# Side-chain changes in a nanobody directed at a bacterial nucleotidyl transferase domain protein

The target is a bacterial polymerase nucleotidyl transferase domain-containing protein, and the sequence used may be a single domain of it. The site combines a largely hydrophobic helical stretch near the C terminus with neighbouring loops, strands and several charged side chains.

Target sequence: MLTSGEILTFLRNNKLTLKNKYFVTEIGLFGSFARDEQNENSDIDFLVIFEPDTPDLYSVEKELKEYLKNHFNREVDISAKKWINPVFKPLILKEAVYA

Starting nanobody (VHH): QVQLQESGGGLVQPGGSLRLSCIASGRTSGLNVMGWFRQVPGKERTFVSGIGLYSGSTYYVNSVKGRFTISRDRAKNTVYLQMNSLKPEDTAVYYCAAVAIKSGKEYWGQGTQVTVSS

Predicted structure:
């Protein structure tokens, strides 16, 4: 069964691709995989920070989602930090496990 | 669909202690973090402390480190803020907040007044 350790290892080994092709500056796990509560049907929940002024961010997020989905062969969800009110950032940063 | 209810505020002398409680009810399974903010009249809400609901990781603003302790009771869906060595500058309305990261939803309580005066 896929583990958080395996996911984090892949992310760390591919950081240059994530940065250069997908404009990712930070990526982490939250949800069931971060808590070791995943099953064989669990989606992988990623929290992602993109470079400032990333062009066409909607398309970039979609391509990143497909890249990760194809590698792990299961559904993924990408939560970009742009949705998070800055007031909540200290709360959120401590909840994810970062690559 | 999440309601937050604070309690434990009140009037206390400098150097005193108070314990705030925040009970979460409703569809709480999606919540990732809870925490405390405070607001002084005429100023914006500021972060005080937070806790990861599953990891137990804690975070504090520097002005309260060593004096305030956040904790949680998983079984009761409750978060506590133990406030020791209170100072007049801690006087504020304290709000409980909760966040569901996946949905981006933020939930807020109604606030509880803490007044520190001699």
């Amino acid at each position: 069964m896929l583990t958080s350790g395996e996911i984090l290892t892949f992310l760390r080994n591919n950081k240059l691709t994530l940065k250069n092709k997908y404009f990712v500056t930070e990526i982490g796990l939250f949800g069931s995989f971060a808590r070791d509560e995943q099953n064989e049907n669990s989606d992988i929940d990623f929290l992602v920070i993109f470079e400032p002024d990333t062009p066409d961010l909607y398309s970039v997020e979609k391509e990143l989602k497909e890249y990760l989905k194809n590698h792990f062969n299961r559904e993924v969800d990408i939560s970009a930090k742009k949705w998070i009110n800055p007031v909540f950032k200290p709360l959120i940063l401590k909840e994810a496990v970062y690559a | 669909q999440v309601q937050l209810q604070e309690s434990g505020g009140g009037l206390v002398q400098p150097g005193g202690s108070l314990r705030l409680s925040c009970i979460a009810s409703g569809r709480t399974s999606g919540l990732n973090v809870m925490g405390w903010f405070r607001q002084v009249p005429g100023k914006e809400r500021t972060f005080v402390s937070g806790i990861g609901l599953y990891s137990g990781s804690t975070y504090y603003v520097n002005s309260v480190k060593g004096r305030f302790t956040i904790s949680r009771d998983r079984a009761k869906n409750t978060v506590y803020l133990q406030m020791n060595s209170l100072k007049p500058e801690d006087t504020a309305v304290y709000y409980c907040a909760a966040v569901a990261i996946k949905s981006g939803k933020e939930y807020w309580g109604q606030g509880t007044q803490v007044t520190v005066s001699s």

All structures and rankings here come from computed predictions of the interface, and no affinity has been measured. Residues are numbered sequentially along each chain, not by an antibody scheme.

In the starting model, the binder's Val33, Phe37, Phe47, Ala97 and Val99 cover the target's helical Val87, Phe88, Leu91 and Ile92. The binder's CDR2 loop lies by target Arg35, Pro90 and Lys94, while CDR3 extends to target Phe30, Asp45 and Asp77. Each variant is made from, and compared with, the best design so far, called the incumbent. All changes are in the binder.

## Tyr54 to Asp

Changing Tyr54 to Asp in CDR2 is expected to help, and this variant becomes the incumbent. Tyrosine rests against target Arg35, whereas aspartate keeps that contact and adds a salt bridge. The backbone at binder positions 53 and 54 now hydrogen bonds to target Glu95, and binder Lys102 gains a salt bridge to target Asp43. These gains apparently outweigh the like charges brought together, binder Asp54 near target Glu95 and binder Arg74 near target Arg35.

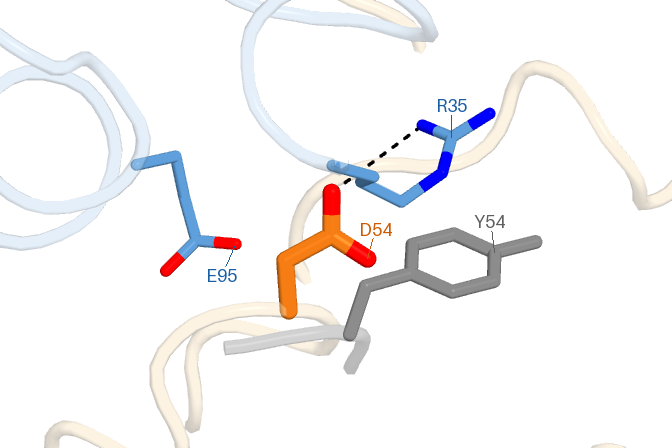
Tyr54 to Asp, with the old side chain in gray, the new one in orange, and target Arg35 and Glu95 in blue. Throughout, dashed lines are the polar contacts of just the one model drawn; the text counts only contacts that most of the models share.

## Ser57 to Arg

The CDR2 change Ser57 to Arg ranks lower and is dropped. Serine sits against target Lys94, but arginine gives up that contact and only grazes target Glu95. The backbone hydrogen bonds from binder Leu53 and Asp54 to that glutamate also disappear. A long cation beside a target lysine may unsettle the loop.

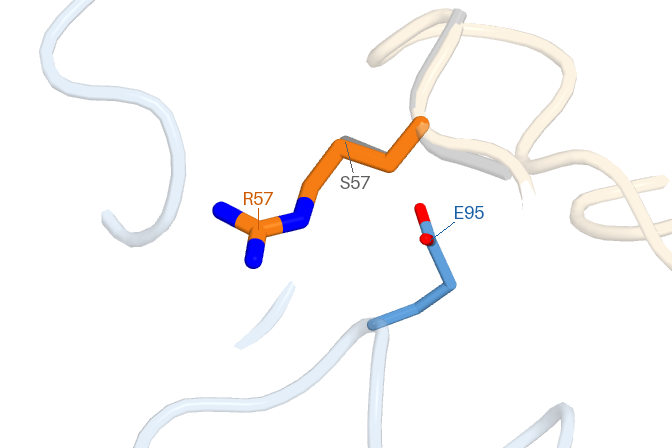
Ser57 to Arg beside target Glu95, with the old binder superimposed on the new pose.

## Ile51 to Phe and Gly104 to Ser

Together, Ile51 to Phe in CDR2 and Gly104 to Ser in CDR3 are expected to hurt, so the incumbent stays. Isoleucine lightly touches target Leu91, while phenylalanine finds no consistent partner. Serine trades glycine's faint contact with target Ile84 for a hydrogen bond to target Lys81. Packing on the helix also shifts, with binder Val33 leaving target Phe88 and Ile92 and binder Phe47 leaving target Val87, although other contacts form. This rearrangement may be the cost, but it cannot be assigned to either change.

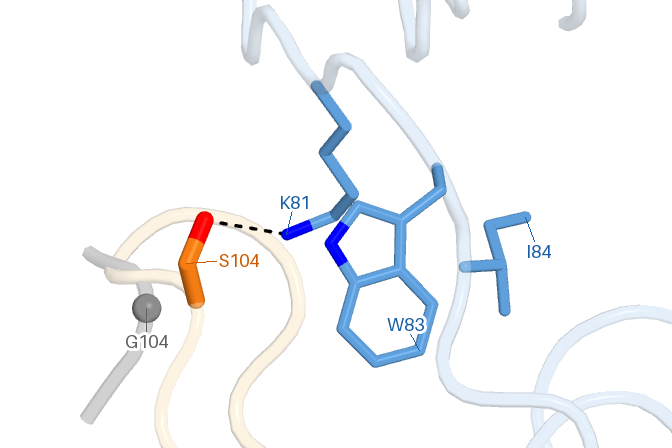
Gly104 to Ser with target Lys81, Trp83 and Ile84.

## Gly104 to Lys

With Gly104 to Lys, the ranking is essentially unchanged, and glycine is retained. Lysine reaches target Trp83, and binder Glu106 gains packing against target Asn85. There seems to be room for a long side chain here, but the added contact brings no evident benefit.

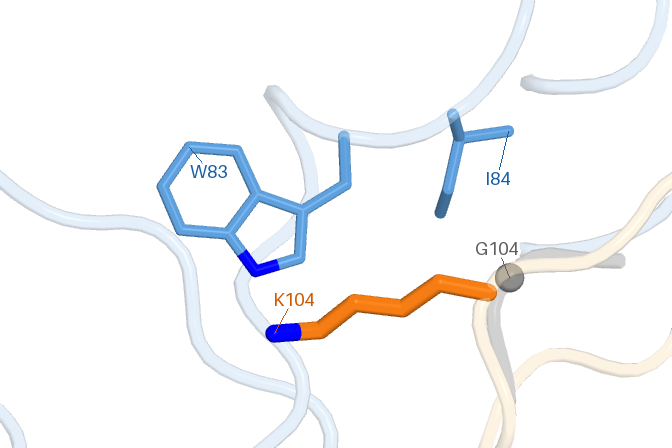
Gly104 to Lys beside target Trp83 and Ile84.

## Gly52 to Ala and Asp54 to Ser

This variant combines Gly52 to Ala with Asp54 to Ser, both in CDR2, and ranks lower. Neither change is kept. Alanine presses on target Glu95, which glycine only brushes, and serine hydrogen bonds to the same residue. However, the salt bridge to target Arg35 is gone, as are the backbone hydrogen bond from binder Ser55 to target Glu95 and the pairing of binder Lys102 with target Asp43. Lost charge pairing is a plausible cause, though the alanine may contribute.

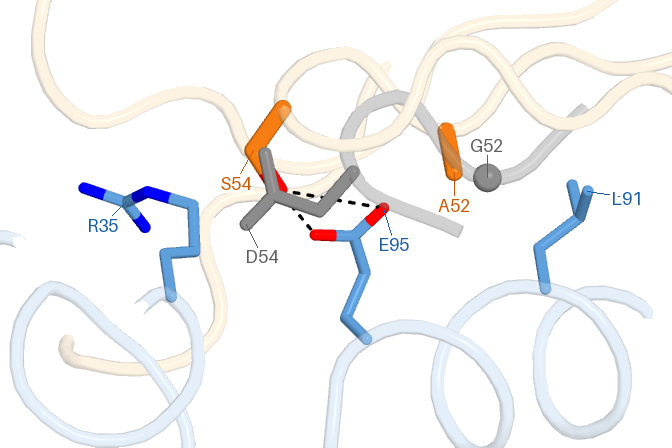
Asp54 to Ser and Gly52 to Ala with target Arg35, Leu91 and Glu95.

## Lys102 to Tyr

Changing Lys102 to Tyr in CDR3 is expected to hurt greatly, and lysine stays. In the incumbent it lies against target Phe30 and Asp77 and forms salt bridges with target Asp43, Asp45 and Asp77. The tyrosine variant cannot be placed reliably on the target, so its contacts are unknown. A neutral ring presumably cannot replace a cation amid clustered carboxylates.

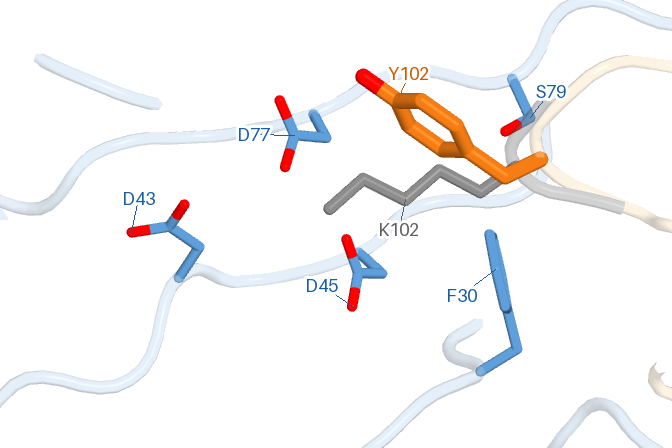
Lys102 to Tyr with target Phe30, Asp43, Asp45 and Asp77.

## Val99 to Arg

Val99 to Arg, also in CDR3, ranks below the incumbent and is set aside. Valine fits against target Ile84 and Phe88. Arginine loses the phenylalanine contact and merely skims target Ile92 and the loop from Lys82 to Asn85. A compact nonpolar side chain probably suits this hydrophobic surface better than a long charged one that is costly to strip of water.

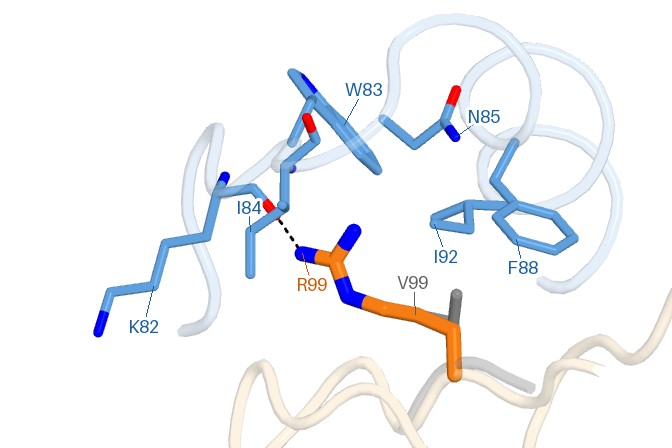
Val99 to Arg among target Lys82, Trp83, Ile84, Asn85, Phe88 and Ile92.

## Asn32 to Met and Lys102 to Arg

Pairing Asn32 to Met in CDR1 with Lys102 to Arg gives a variant that ranks far lower and is not carried forward. In the incumbent, the asparagine has only marginal contact with target Phe30 and Glu95, while the lysine engages the target's aspartates. No dependable model of the new complex emerges. Arginine preserves the charge, so its broader tip may fit the acidic cluster poorly, but the methionine could also be responsible.

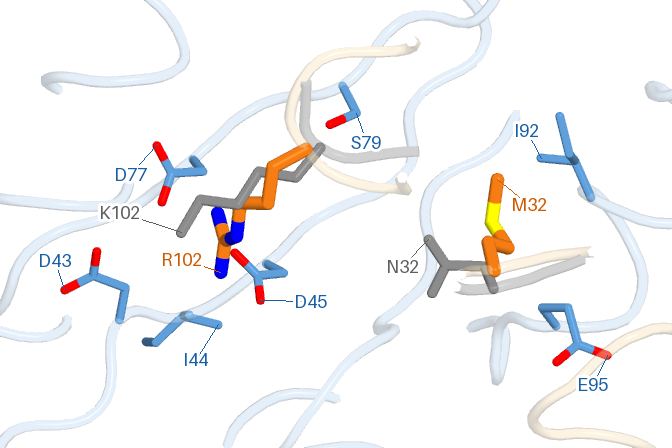
Lys102 to Arg and Asn32 to Met near target Asp43, Asp45, Asp77 and Glu95, with the variant superimposed on the earlier design's pose.

## Gly52 to Val and Ile101 to Leu

Gly52 to Val in CDR2 and Ile101 to Leu in CDR3 are jointly expected to hurt severely, leaving the incumbent in place. The glycine lies just within reach of target Leu91 and Glu95, and the isoleucine nestles against target Phe30 and Ile92. The variant's placement is too uncertain to interpret. Valine might crowd the helix and leucine might fit differently, but this variant alone cannot separate the effects.

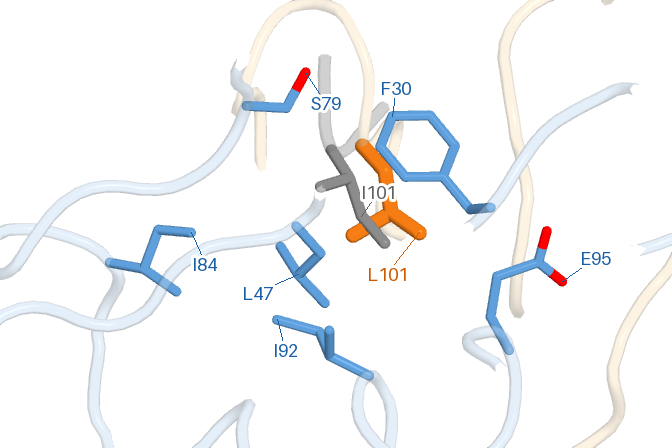
Ile101 to Leu with target Phe30, Ile84, Ile92 and nearby residues.

## Asp54 to Leu

The single change Asp54 to Leu ranks lower, so aspartate remains. Leucine still leans on target Arg35 but makes neither the salt bridge nor the backbone hydrogen bond to target Glu95. Relief of the nearby like-charge pairs does not compensate. Designs with tyrosine, serine or leucine here all trail the aspartate design, which suggests that the arginine is best met by a negative charge.

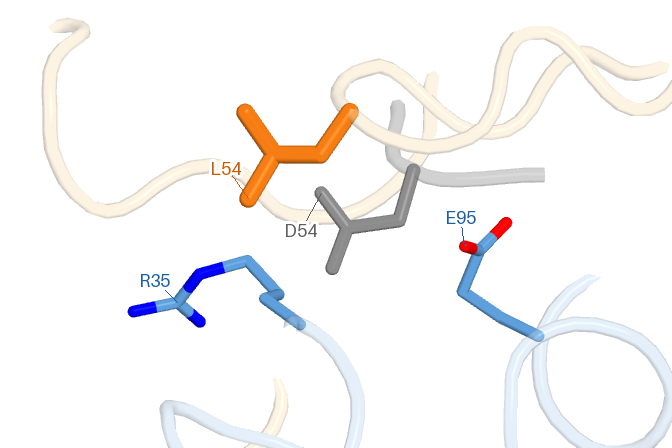
Asp54 to Leu beside target Arg35 and Glu95.

## Ser57 to Phe and Ile101 to Val

A variant carrying Ser57 to Phe and Ile101 to Val ranks about level with the incumbent, which is retained. Phenylalanine keeps serine's contact with target Lys94 and adds target Leu91. Valine contacts target Phe30 and Ile92, as isoleucine does. Both changes may be tolerated, or their effects may cancel. Bulk alone thus seems unlikely to explain the result for arginine at binder position 57.

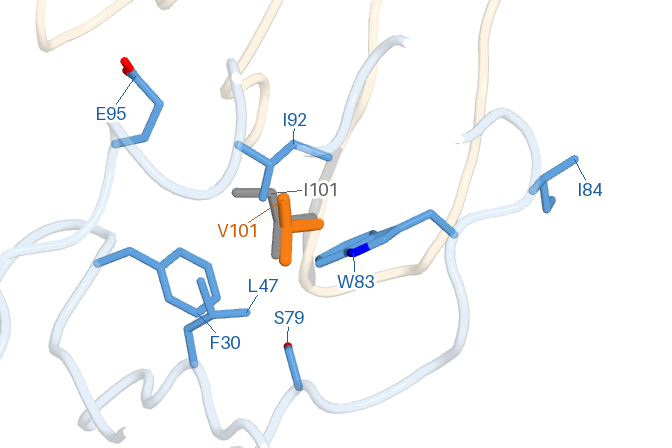
Ile101 to Val with target Phe30, Leu47, Ile84, Ile92 and nearby residues.

## Ala97 to Arg

Ala97 to Arg, at the base of CDR3, makes no appreciable difference to the ranking and is not adopted. Arginine lies against target Phe88, which alanine scarcely reaches in the incumbent, but binder Phe37 loses its contact with target Val87. The gain and the loss may offset each other.

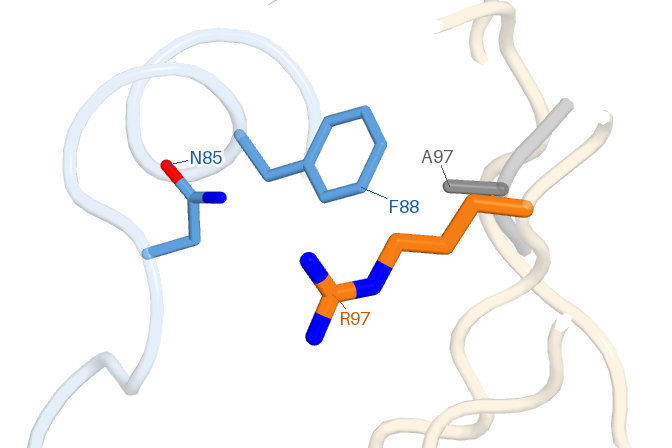
Ala97 to Arg beside target Asn85 and Phe88.

## Ile101 to Leu

On its own, Ile101 to Leu is expected to hurt, and isoleucine is kept. Leucine retains the contacts with target Phe30 and Ile92 and adds target Ile84, yet the adjacent binder Lys102 no longer rests on target Phe30. Branching at the beta carbon, shared by isoleucine and valine, may help position that lysine. The drop is smaller than when Gly52 to Val accompanies this change, which points to an additional penalty from valine at position 52.

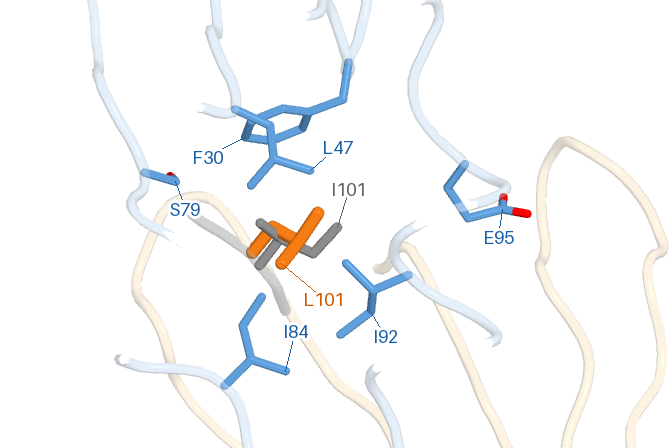
Ile101 to Leu among target Phe30, Leu47, Ser79, Ile84, Ile92 and Glu95.

## Ser55 to Ala and Gly104 to Leu

Combining Ser55 to Ala in CDR2 with Gly104 to Leu ranks far lower, and both are discarded. The incumbent's serine hydrogen bonds to target Glu95 through its backbone and side chain, while the glycine hardly meets target Ile84. The variant has no trustworthy predicted arrangement. Loss of the hydroxyl is a reasonable suspect, since binder position 104 accepts a large lysine, but an effect of leucine is not excluded.

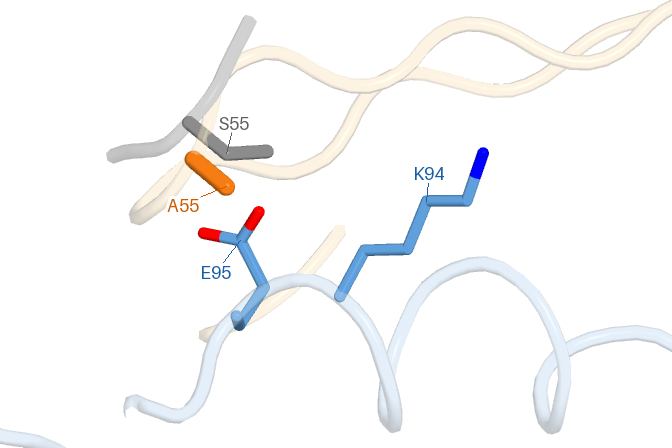
Ser55 to Ala near target Lys94 and Glu95, with the variant superimposed on the earlier design's pose.

## Gly104 to Asn and Glu106 to Gln

The CDR3 changes Gly104 to Asn and Glu106 to Gln together rank higher, and both join Asp54 in the incumbent. Asparagine brushes target Trp83, where glycine brushes target Ile84. Glutamate hydrogen bonds to the backbone of target Asn85, and glutamine also bonds to that residue while settling against target Phe88. A neutral amide may be easier to accommodate at the edge of a hydrophobic patch, although neither change is tested alone.

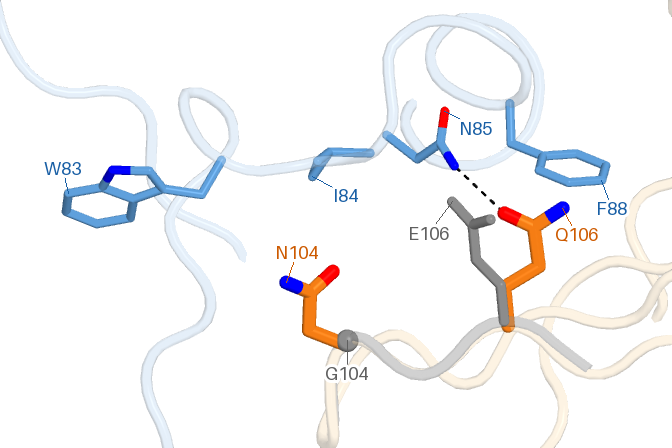
Glu106 to Gln and Gly104 to Asn with target Trp83, Ile84, Asn85 and Phe88.

## Tyr59 to Met

Tyr59 to Met in CDR2 is expected to help and is carried into the incumbent. Tyrosine contacts target Leu91, whereas methionine covers both target Pro90 and Leu91. Its flexible, nonpolar chain may follow the helix surface more closely than a rigid ring. Binder Gln106 loses its packing against target Phe88, so that contact appears dispensable.

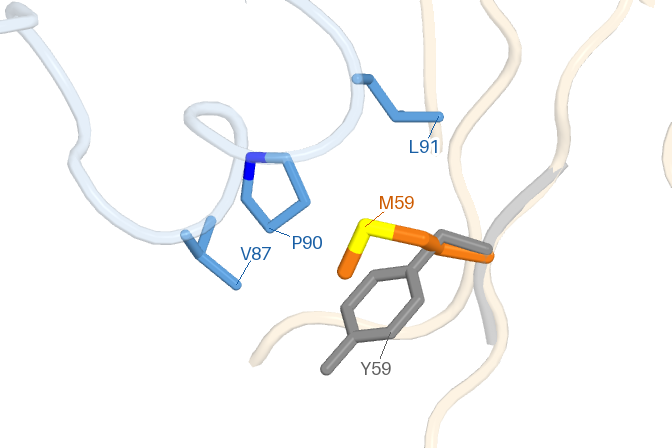
Tyr59 to Met beside target Val87, Pro90 and Leu91.

## Ile51 to Val

Shortening Ile51 to Val leaves the ranking much the same, and the incumbent stands. Either side chain makes only glancing contact with target Leu91, consistent with a minor direct role at the interface.

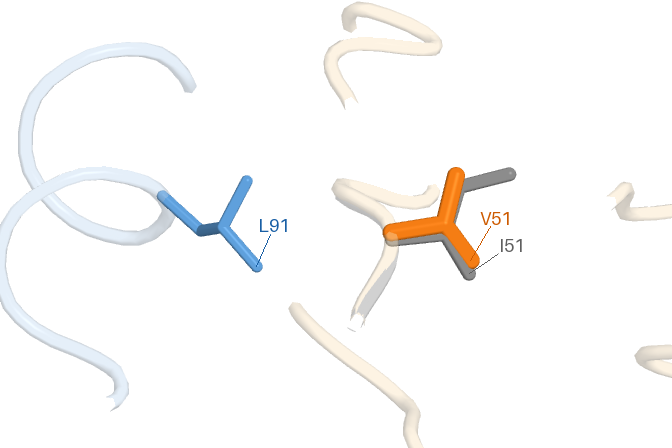
Ile51 to Val beside target Leu91.

## The design with Asp54, Met59, Asn104 and Gln106

The best design overall carries Tyr54 to Asp, Tyr59 to Met, Gly104 to Asn and Glu106 to Gln. It ranks far higher than the starting nanobody, and its interface is predicted with moderate confidence.

Final sequence: QVQLQESGGGLVQPGGSLRLSCIASGRTSGLNVMGWFRQVPGKERTFVSGIGLDSGSTMYVNSVKGRFTISRDRAKNTVYLQMNSLKPEDTAVYYCAAVAIKSNKQYWGQGTQVTVSS

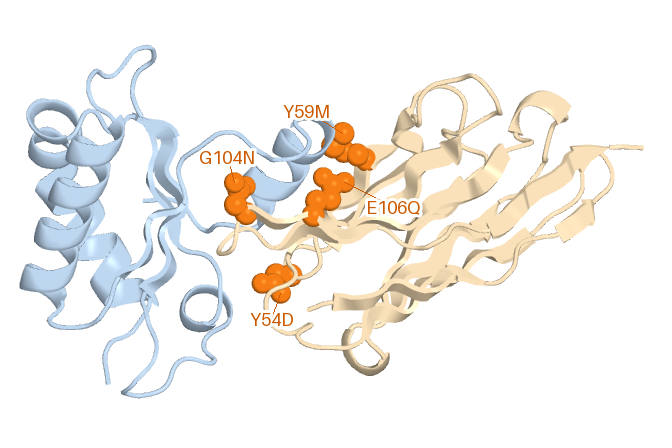
The whole final complex, with the target in pale blue, the binder in pale orange and the side chains that differ from the start as orange spheres.

## What this target wants from a binder

The predictions favor a nonpolar centre over target Val87, Phe88, Pro90, Leu91 and Ile92, supplied by binder Val33, Phe37, Phe47, Met59, Ala97, Val99 and Ile101. Methionine is preferred to tyrosine at position 59, a compact hydrophobe suits position 99, and a beta-branched one appears to suit position 101.

Around this centre, they favor matched polar groups: binder Asp54 against target Arg35, binder Lys102 among target Asp43, Asp45 and Asp77, and the CDR2 backbone and Ser55 hydroxyl directed at target Glu95. Neutral amides at binder positions 104 and 106 are favored as a pair. Both lie against target Ile84 in the final model, although their contacts vary between models.

The predictions disfavor removing the charge at binder position 54 or 102, arginine at 57 or 99, and leucine at 101. Paired changes also argue, less directly, against enlarging Gly52, removing the Ser55 hydroxyl, and placing phenylalanine at 51 or arginine at 102. Extra contact alone is not reliably rewarded, and the favored designs preserve both the charge pairs and the cover over the helix.